Antibody substitutions against a PqqD family chaperone

The target is a Streptomyces chaperone of the PqqD family, involved in lasso peptide biosynthesis. The site is a mostly helical surface with neighbouring strands, and the binder is an antibody Fv.

Target sequence: MSLRMRGDVALCETEDALVLLDERTGRYFQVNRTGALILKELMAGSSVERVAANLARTYPVTLEEASHDVKRLLDQLTEEALVVS

Starting Fv: VH: EVQLLESGGGLVQPGGSLRLSCAASGFLIDDNGMSWVRQAPGKGLEWVSSIGDLLSIIYYADSVKGRFTISRDNSKNTLYLQMNSLRAEDTAVYYCARKRYNIPPSPSETWVWGQGTTVTVSS VL: QAVLTQPASLSASPGASASLTCTLRSGISVGSKYIYWYQQKPGSPPQYLLRYRSDSDKQQGSGVPSRFSGSKDASANAGILLISGLQSEDEADYYCMIERNKEQVFGGGTKLTVL

The predicted pose of the binder on its target:
């Protein structure tokens, strides 16, 4: 299943930044370059494993390091209640 | 070469304000977790504030919450600490530090520290 | 009660080993934590030495000699920094740190004297 943001979480992408706005609470989150790449691929329907494999092919990192970052982003999104299950 | 250089420290009266800057080179600040850590004269290290690497989640120590604001300006590759309502107990050397799990990975260390900038809060 | 407790000072002879402890407060298990270690010499900023969670999940800082190593003593609920083959340049303050509830918590530091 693809990752889905809560309907009242707005995404604002510019050439310089990706920002998530939680319209319910007024909190905003600036997403770093790695986080934005991971988030976009998950929302496009890629599995955690596929995203990690793509990162490990693109960057000089192990599959384990890439998988760790993907899971960290998912955990952070869940902890901040930004995604639906 | 990864470097962090703090500036903006000085002498200020209680109740005053200062803004600290931490200029980063050799890496992009928006791809990294960043922290401010302070050390009072003759004392140990005390964490002040952090901004996370992936979602830029901000945390503060209870002792500074409501008075200090961490931020960054990605166009200047610079981290800031705005300090308001300063107290004598805020007197310390303030260090900027990078903490890391980001991709692309830095081949450098998990932690890099700056040289520090001194804040003195005194009447 | 402090979250992390380090002895205030420790002395050891050149060539010997020093074992620096970082004891976690009751209710916080050392077993699941990364223990970070930093060295600070007078007048200088701290420098990262290493982190340790387990023998299969650890990292040495860049340029840190292999005579510095991390471990844990589960019965004492403590992280340990071992410095073998002590040299005079190892005389410094040593801090441990853990991440807890998304905060960074430092120990009070140990002043190591090499006599």
């Amino acid at each position: 299943m693809s990752l889905r943001m809560r309907g009242d979480v707005a995404l604002c992408e510019t050439e310089d930044a990706l920002v998530l706005l939680d319209e319910r609470t007024g909190r905003y989150f600036q997403v770093n370059r790695t986080g934005a790449l991971i988030l976009k691929e998950l929302m496009a329907g890629s599995s955690v494993e596929r995203v990690a494999a793509n990162l490990a092919r693109t960057y000089p990192v192990t599959l384990e390091e890439a998988s760790h970052d993907v899971k960290r982003l998912l955990d952070q999104l869940t902890e901040e209640a930004l995604v639906v299950s | 070469e990864v470097q962090l250089l703090e500036s903006g420290g000085g002498l200020v009266q209680p109740g005053g304000s200062l803004r600290l800057s931490c200029a980063a080179s050799g890496f992009l600040i928006d791809d990294n977790g960043m922290s401010w850590v302070r050390q009072a004269p003759g004392k140990g290290l005390e964490w002040v504030s952090s901004i996370g690497d992936l979602l830029s989640i901000i945390y503060y120590a209870d002792s500074v919450k409501g008075r200090f604001t961490i931020s960054r300006d990605n166009s200047k590759n610079t981290l800031y600490l705005q300090m308001n309502s300063l107290r004598a107990e805020d007197t310390a050397v303030y260090y900027c530090a990078r903490k890391r799990y980001n991709i692309p990975p830095s081949p450098s260390e998990t932690w890099v520290w700056g040289q520090g900038t001194t804040v003195t809060v005194s009447s | 009660q402090a979250v992390l407790t380090q002895p205030a000072s420790l002395s050891a002879s050149p060539g010997a080993s020093a074992s620096l402890t970082c004891t976690l407060r009751s209710g916080i298990s050392v077993g699941s934590k990364y223990i970070y270690w930093y060295q600070q010499k007078p007048g200088s900023p701290p420098q990262y030495l290493l982190r340790y969670r387990s023998d299969s999940d650890k990292q040495q800082g860049s340029g840190v000699p292999s005579r510095f190593s991390g471990s844990k003593d589960a019965s004492a609920n403590a992280g340990i920094l071992l410095i073998s083959g002590l040299q005079s340049e190892d005389e410094a303050d040593y801090y441990c740190m853990i991440e807890r509830n998304k905060e960074q918590v430092f120990g009070g530091g140990t002043k190591l004297t090499v006599l």

All structures and binding outcomes here are computed, with no experiment behind them. Binder residues are marked HC (heavy chain) or LC (light chain), unmarked residues are the target's, and numbering is sequential along each chain. Each mutant is made from, and compared with, the best design so far, called the parent.

Q: How is binding affected by HC L55Y?

A: Negatively, and by a large predicted margin. The leucine, in CDR-H2, rests against V31, L73, Q76 and L77. Tyrosine may be too bulky for this mostly hydrophobic patch, and no reliable complex emerges.

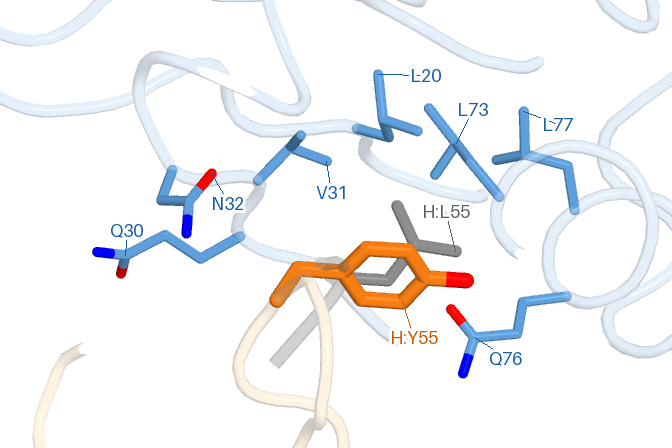
HC L55Y near V31, L73 and L77, with the old side chain gray, the new one orange and target residues blue. Throughout, dashed lines are the polar contacts of just the one model drawn; a bond that most other predictions lack is treated as absent in the text.

Q: Is binding gained or reduced with HC Y101E?

A: Gained, substantially, in the prediction. Both side chains lie against R72 from CDR-H3, but glutamate offers an opposite charge, which probably helps. Elsewhere, HC D30 gains a backbone hydrogen bond to N32 as HC D53 loses one. This mutant becomes the parent.

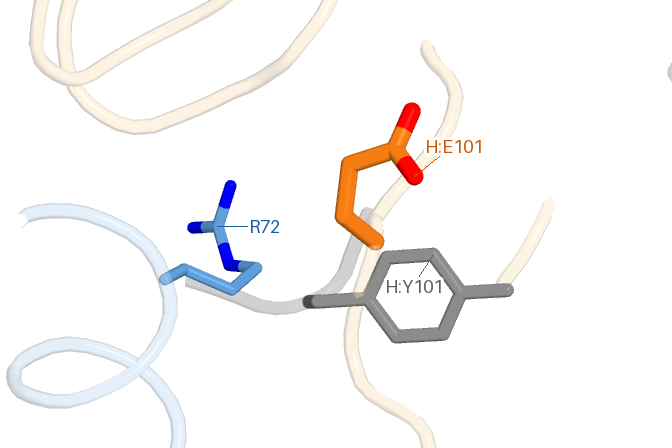
HC Y101E beside R72, with the old binder laid onto the new pose.

Q: Would HC L54F with HC I57A make the binder better?

A: Probably not; predicted binding looks about the same. In CDR-H2, phenylalanine keeps the leucine's contacts and adds T34, G35 and D69, while alanine keeps F29 but gives up Q76 and E80. A gain may cancel a loss, though neither substitution is tested alone. The parent stays.

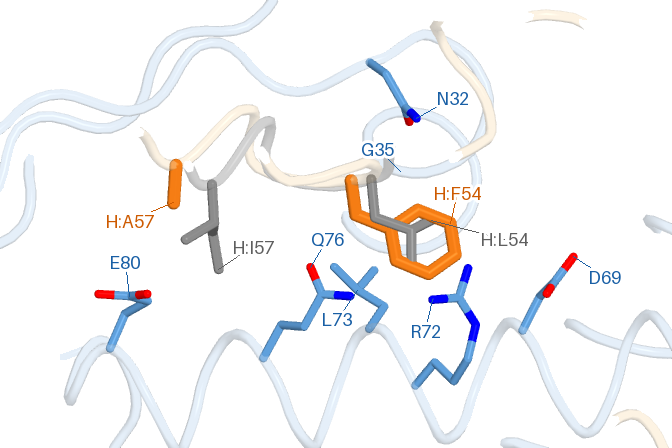
HC L54F and HC I57A among G35, D69, L73, Q76 and E80.

Q: What does HC D53E do to binding?

A: It weakens predicted binding sharply. Either acid forms a salt bridge with R72 while sitting near the like-charged D69. The longer side chain may displace CDR-H2, since HC L55 loses V31 and L73 and touches F29 instead.

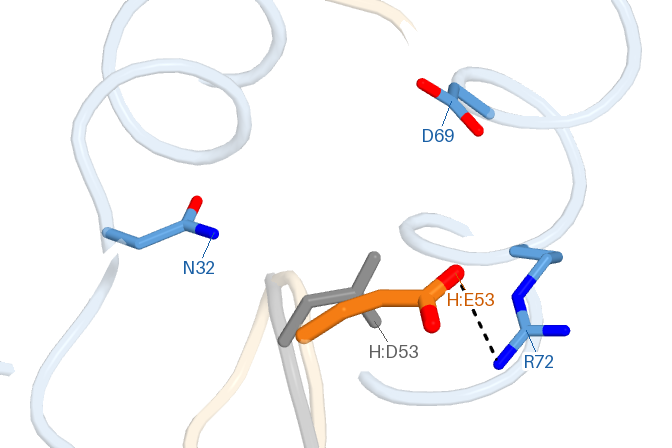
HC D53E with N32, D69 and R72.

Q: Is binding gained or reduced with LC K102R?

A: Reduced, as modelled. The CDR-L3 lysine makes a salt bridge with E79, and arginine pairs with both E79 and E80. That looks like an advantage, so the contacts do not explain the decline.

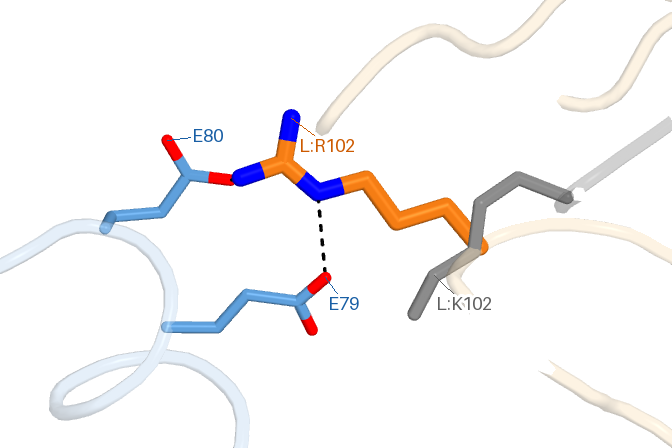
LC K102R beside E79 and E80.

Q: Would HC L55F make the binder better?

A: Probably not; the prediction is far worse. Leucine's fit against V31, L73, Q76 and L77 gives way to an uncertain placement of the binder. Phenylalanine lacks tyrosine's hydroxyl, so hydrophobicity alone seems insufficient, and size or shape likely matters.

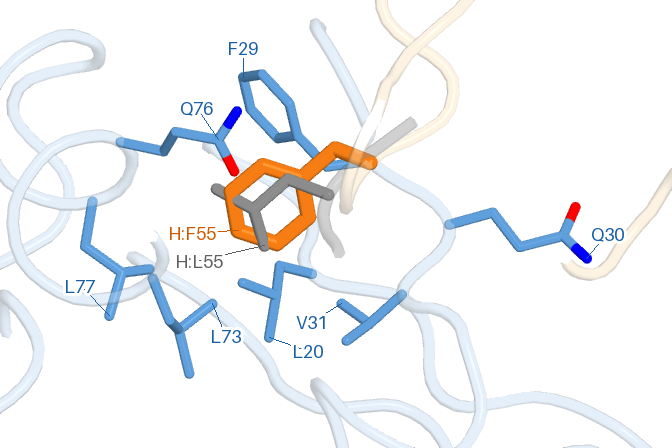
HC L55F among F29, V31, L73 and L77.

Q: How is binding affected by HC L55N?

A: Very negatively, in the computation, with no dependable bound structure. Asparagine is close to leucine in size, but its polar amide probably suits V31, L73 and L77 poorly. The patch appears to need both a suitable shape and a nonpolar surface.

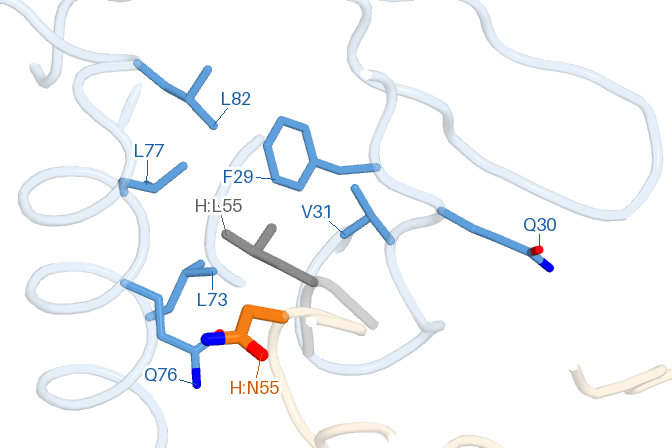
HC L55N laid onto the parent's pose, near V31, L73 and L77.

Q: Is binding gained or reduced with HC D53N?

A: Reduced, the prediction says. The neutral amide loses aspartate's salt bridge with R72. HC E101 forms one instead, but HC L55 also slips off V31. Together with the glutamate result, this suggests that both charge and length matter here.

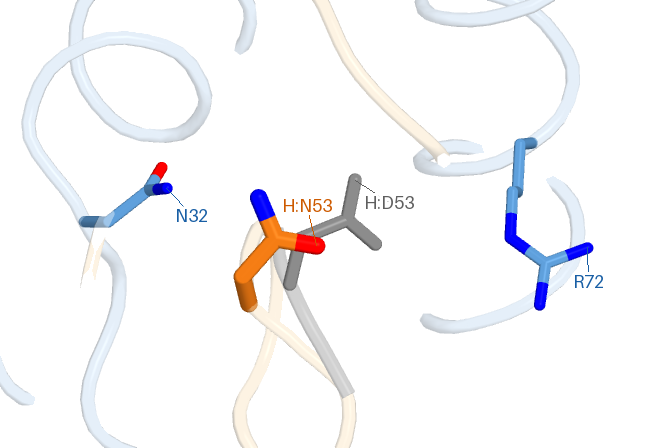
HC D53N with N32 and R72.

Q: Would HC D31S make the binder better?

A: Probably not; modelled binding looks much worse. This CDR-H1 aspartate only grazes N32, R33 and T34 in the parent, and serine grazes just N32. Such light contacts explain little, but the aspartate pairs with R33 in the starting design, so lost charge attraction is plausible.

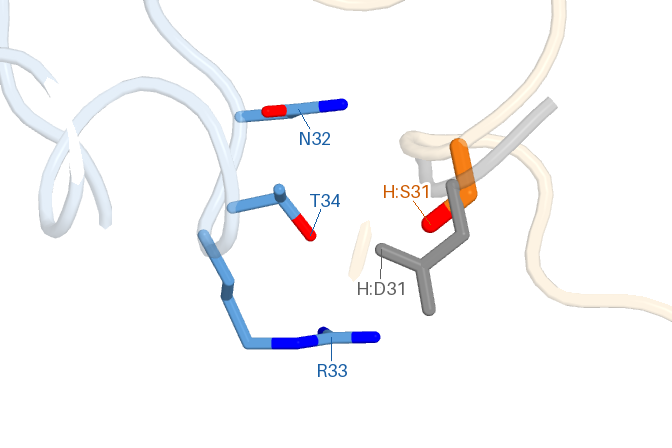
HC D31S near N32, R33 and T34.

Q: How is binding affected by HC E101W with LC K102H?

A: Negatively, with a large predicted drop. Tryptophan still lies against R72 but lacks glutamate's charge. Histidine trades lysine's salt bridge with E79 for a hydrogen bond and packing. Either loss of charge could be responsible.

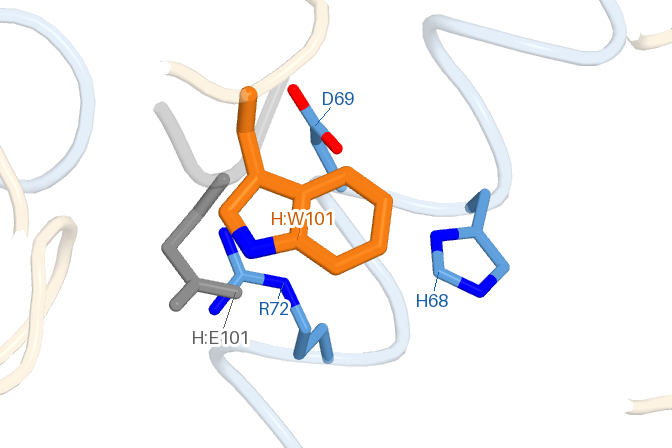
HC E101W near H68, D69 and R72, with the old binder laid onto the new pose.

Q: Is binding gained or reduced with HC L55R and HC S106N?

A: Greatly reduced, as computed, and the binder cannot be placed reliably. The CDR-H3 serine only brushes E65, whereas arginine would bring a charge into the leucine's hydrophobic patch. Arginine is the likelier cause, although this mutant cannot separate the two.

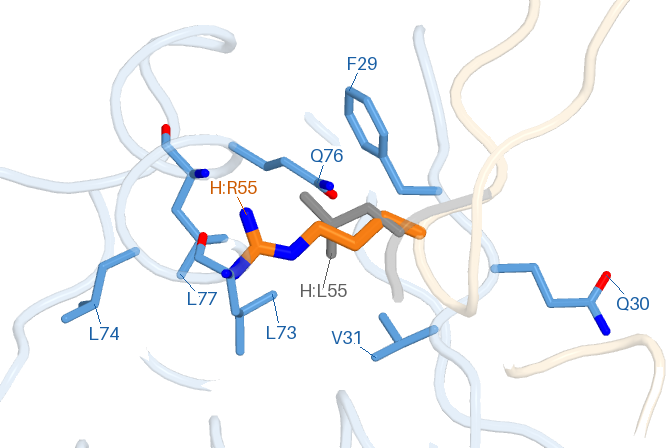
HC L55R laid onto the parent's pose, near V31, L73 and L77.

Q: Would HC I57F make the binder better?

A: Probably not; it is predicted to be far worse. Isoleucine sits against F29, Q76 and E80, and the mutant has no trustworthy bound arrangement. A rigid ring may not fit that space.

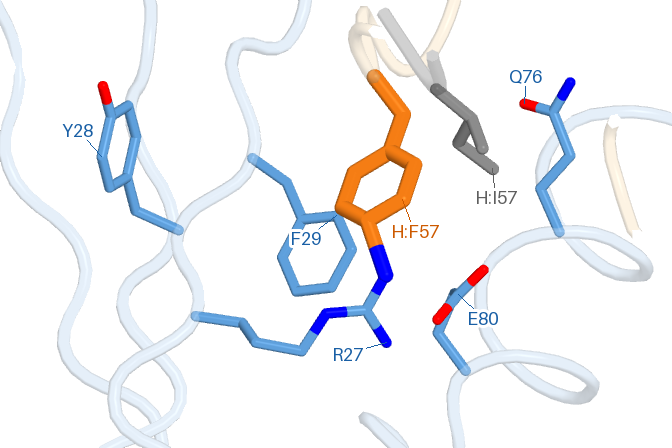
HC I57F near F29, Q76 and E80.

Q: How is binding affected by HC N102Y?

A: Negatively, in the model. The CDR-H3 asparagine has no lasting target contact, while tyrosine meets E65 and H68 and makes a backbone hydrogen bond to D69. However, HC D30 loses N32 and HC L54 loses Q76, so the new contacts may come at the expense of the fit elsewhere.

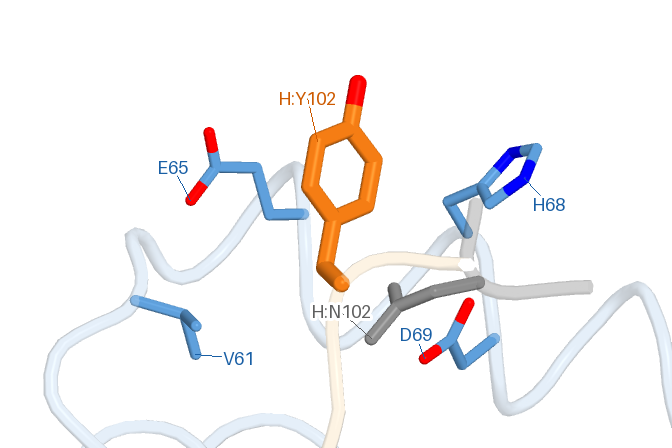
HC N102Y near E65, H68 and D69, with the old binder laid onto the new pose.

Q: Is binding gained or reduced with HC D53E and HC N102S?

A: Reduced, by prediction. Glutamate stays near the like-charged D69 and here loses the R72 salt bridge, while serine just reaches D69. The drop is smaller than with HC D53E alone, so serine may compensate in part.

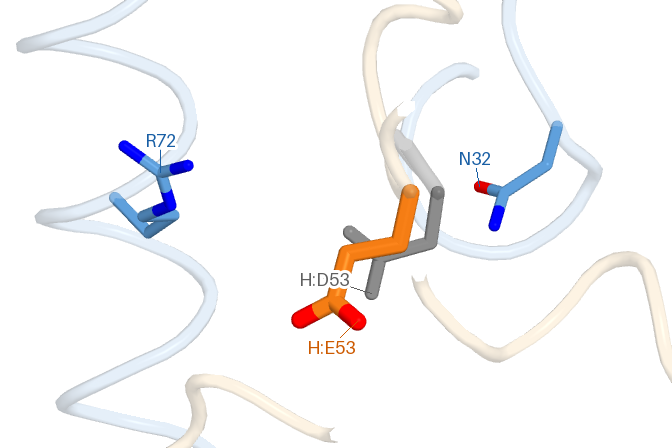
HC D53E beside N32 and R72.

Q: Would HC L54K make the binder better?

A: Probably not; expected binding is far worse, with no convincing complex. Leucine shares a backbone hydrogen bond with N32 and nestles against R72, L73 and Q76. Lysine would put a positive charge beside R72 and the nonpolar L73, which may be why it fares poorly where the phenylalanine-containing mutant holds up.

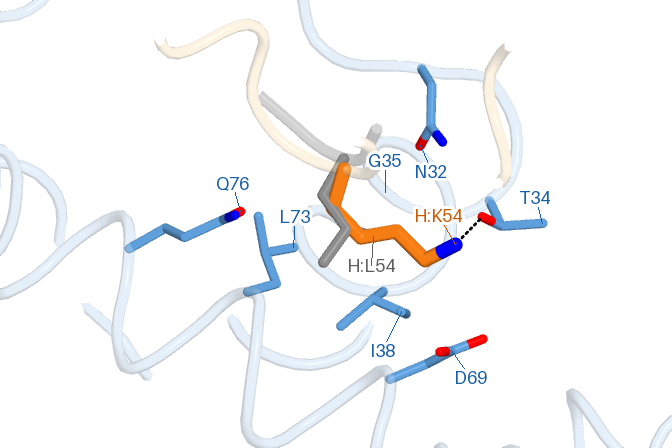
HC L54K among N32, T34, L73 and Q76.

Q: How is binding affected by HC N32S with HC N102D?

A: Positively, as predicted. HC position 32, in CDR-H1, makes no consistent target contact before or after, and the new aspartate only skims H68. These contacts do not explain the gain, and neither substitution can take sole credit. Both pass into the new parent.

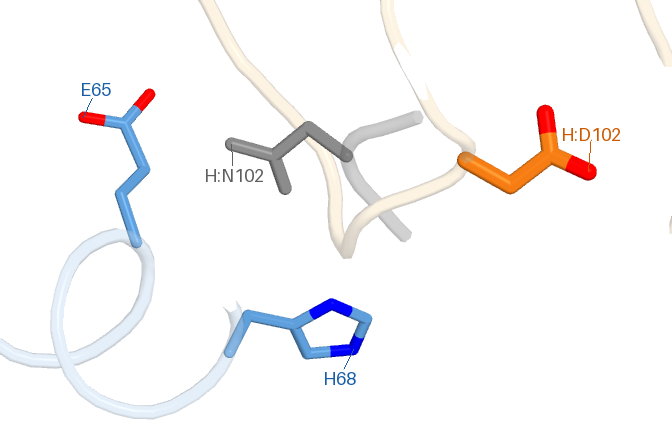
HC N102D near E65 and H68.

Q: Is binding gained or reduced with HC I58P?

A: Gained, in the computation. Neither residue keeps contact with the target, so the effect is presumably indirect. Proline restricts the backbone and may steady the adjoining CDR-H2 residues that do touch it. The substitution is kept.

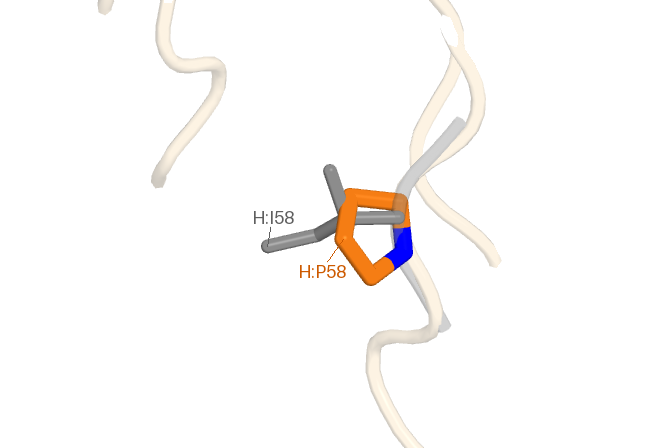
HC I58P, with no target residue close enough to draw.

The best design carries HC N32S, HC I58P, HC Y101E and HC N102D. It has a confidently modelled interface and is predicted to bind far better than the start.

Final Fv: VH: EVQLLESGGGLVQPGGSLRLSCAASGFLIDDSGMSWVRQAPGKGLEWVSSIGDLLSIPYYADSVKGRFTISRDNSKNTLYLQMNSLRAEDTAVYYCARKREDIPPSPSETWVWGQGTTVTVSS VL: QAVLTQPASLSASPGASASLTCTLRSGISVGSKYIYWYQQKPGSPPQYLLRYRSDSDKQQGSGVPSRFSGSKDASANAGILLISGLQSEDEADYYCMIERNKEQVFGGGTKLTVL

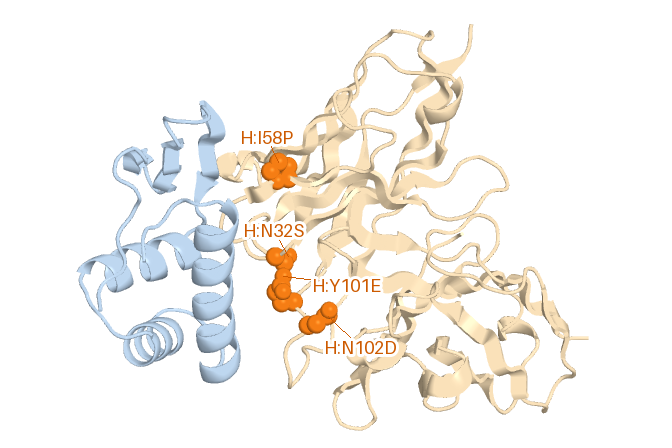
The final complex, with the target pale blue, the binder pale orange and side chains that differ from the start as orange spheres.

The predictions favor a hydrophobic CDR-H2 core. HC L55 lies against F29, V31, L73, Q76 and L77, and every mutant with an aromatic, polar or charged replacement fares far worse. HC L54 and HC I57 flank it. They tolerate phenylalanine and alanine, respectively, as a pair, but lysine at HC 54 and phenylalanine at HC 57 are best avoided.

Around that core, the predictions favor complementary charges: HC D31 for R33, the short HC D53 together with HC E101 for R72, and lysine at LC 102 for E79. Even charge-preserving swaps can hurt, and extra contacts from a larger side chain do not guarantee a gain. At positions with little or no target contact, they favor proline at HC 58 and the combination of HC S32 with HC D102.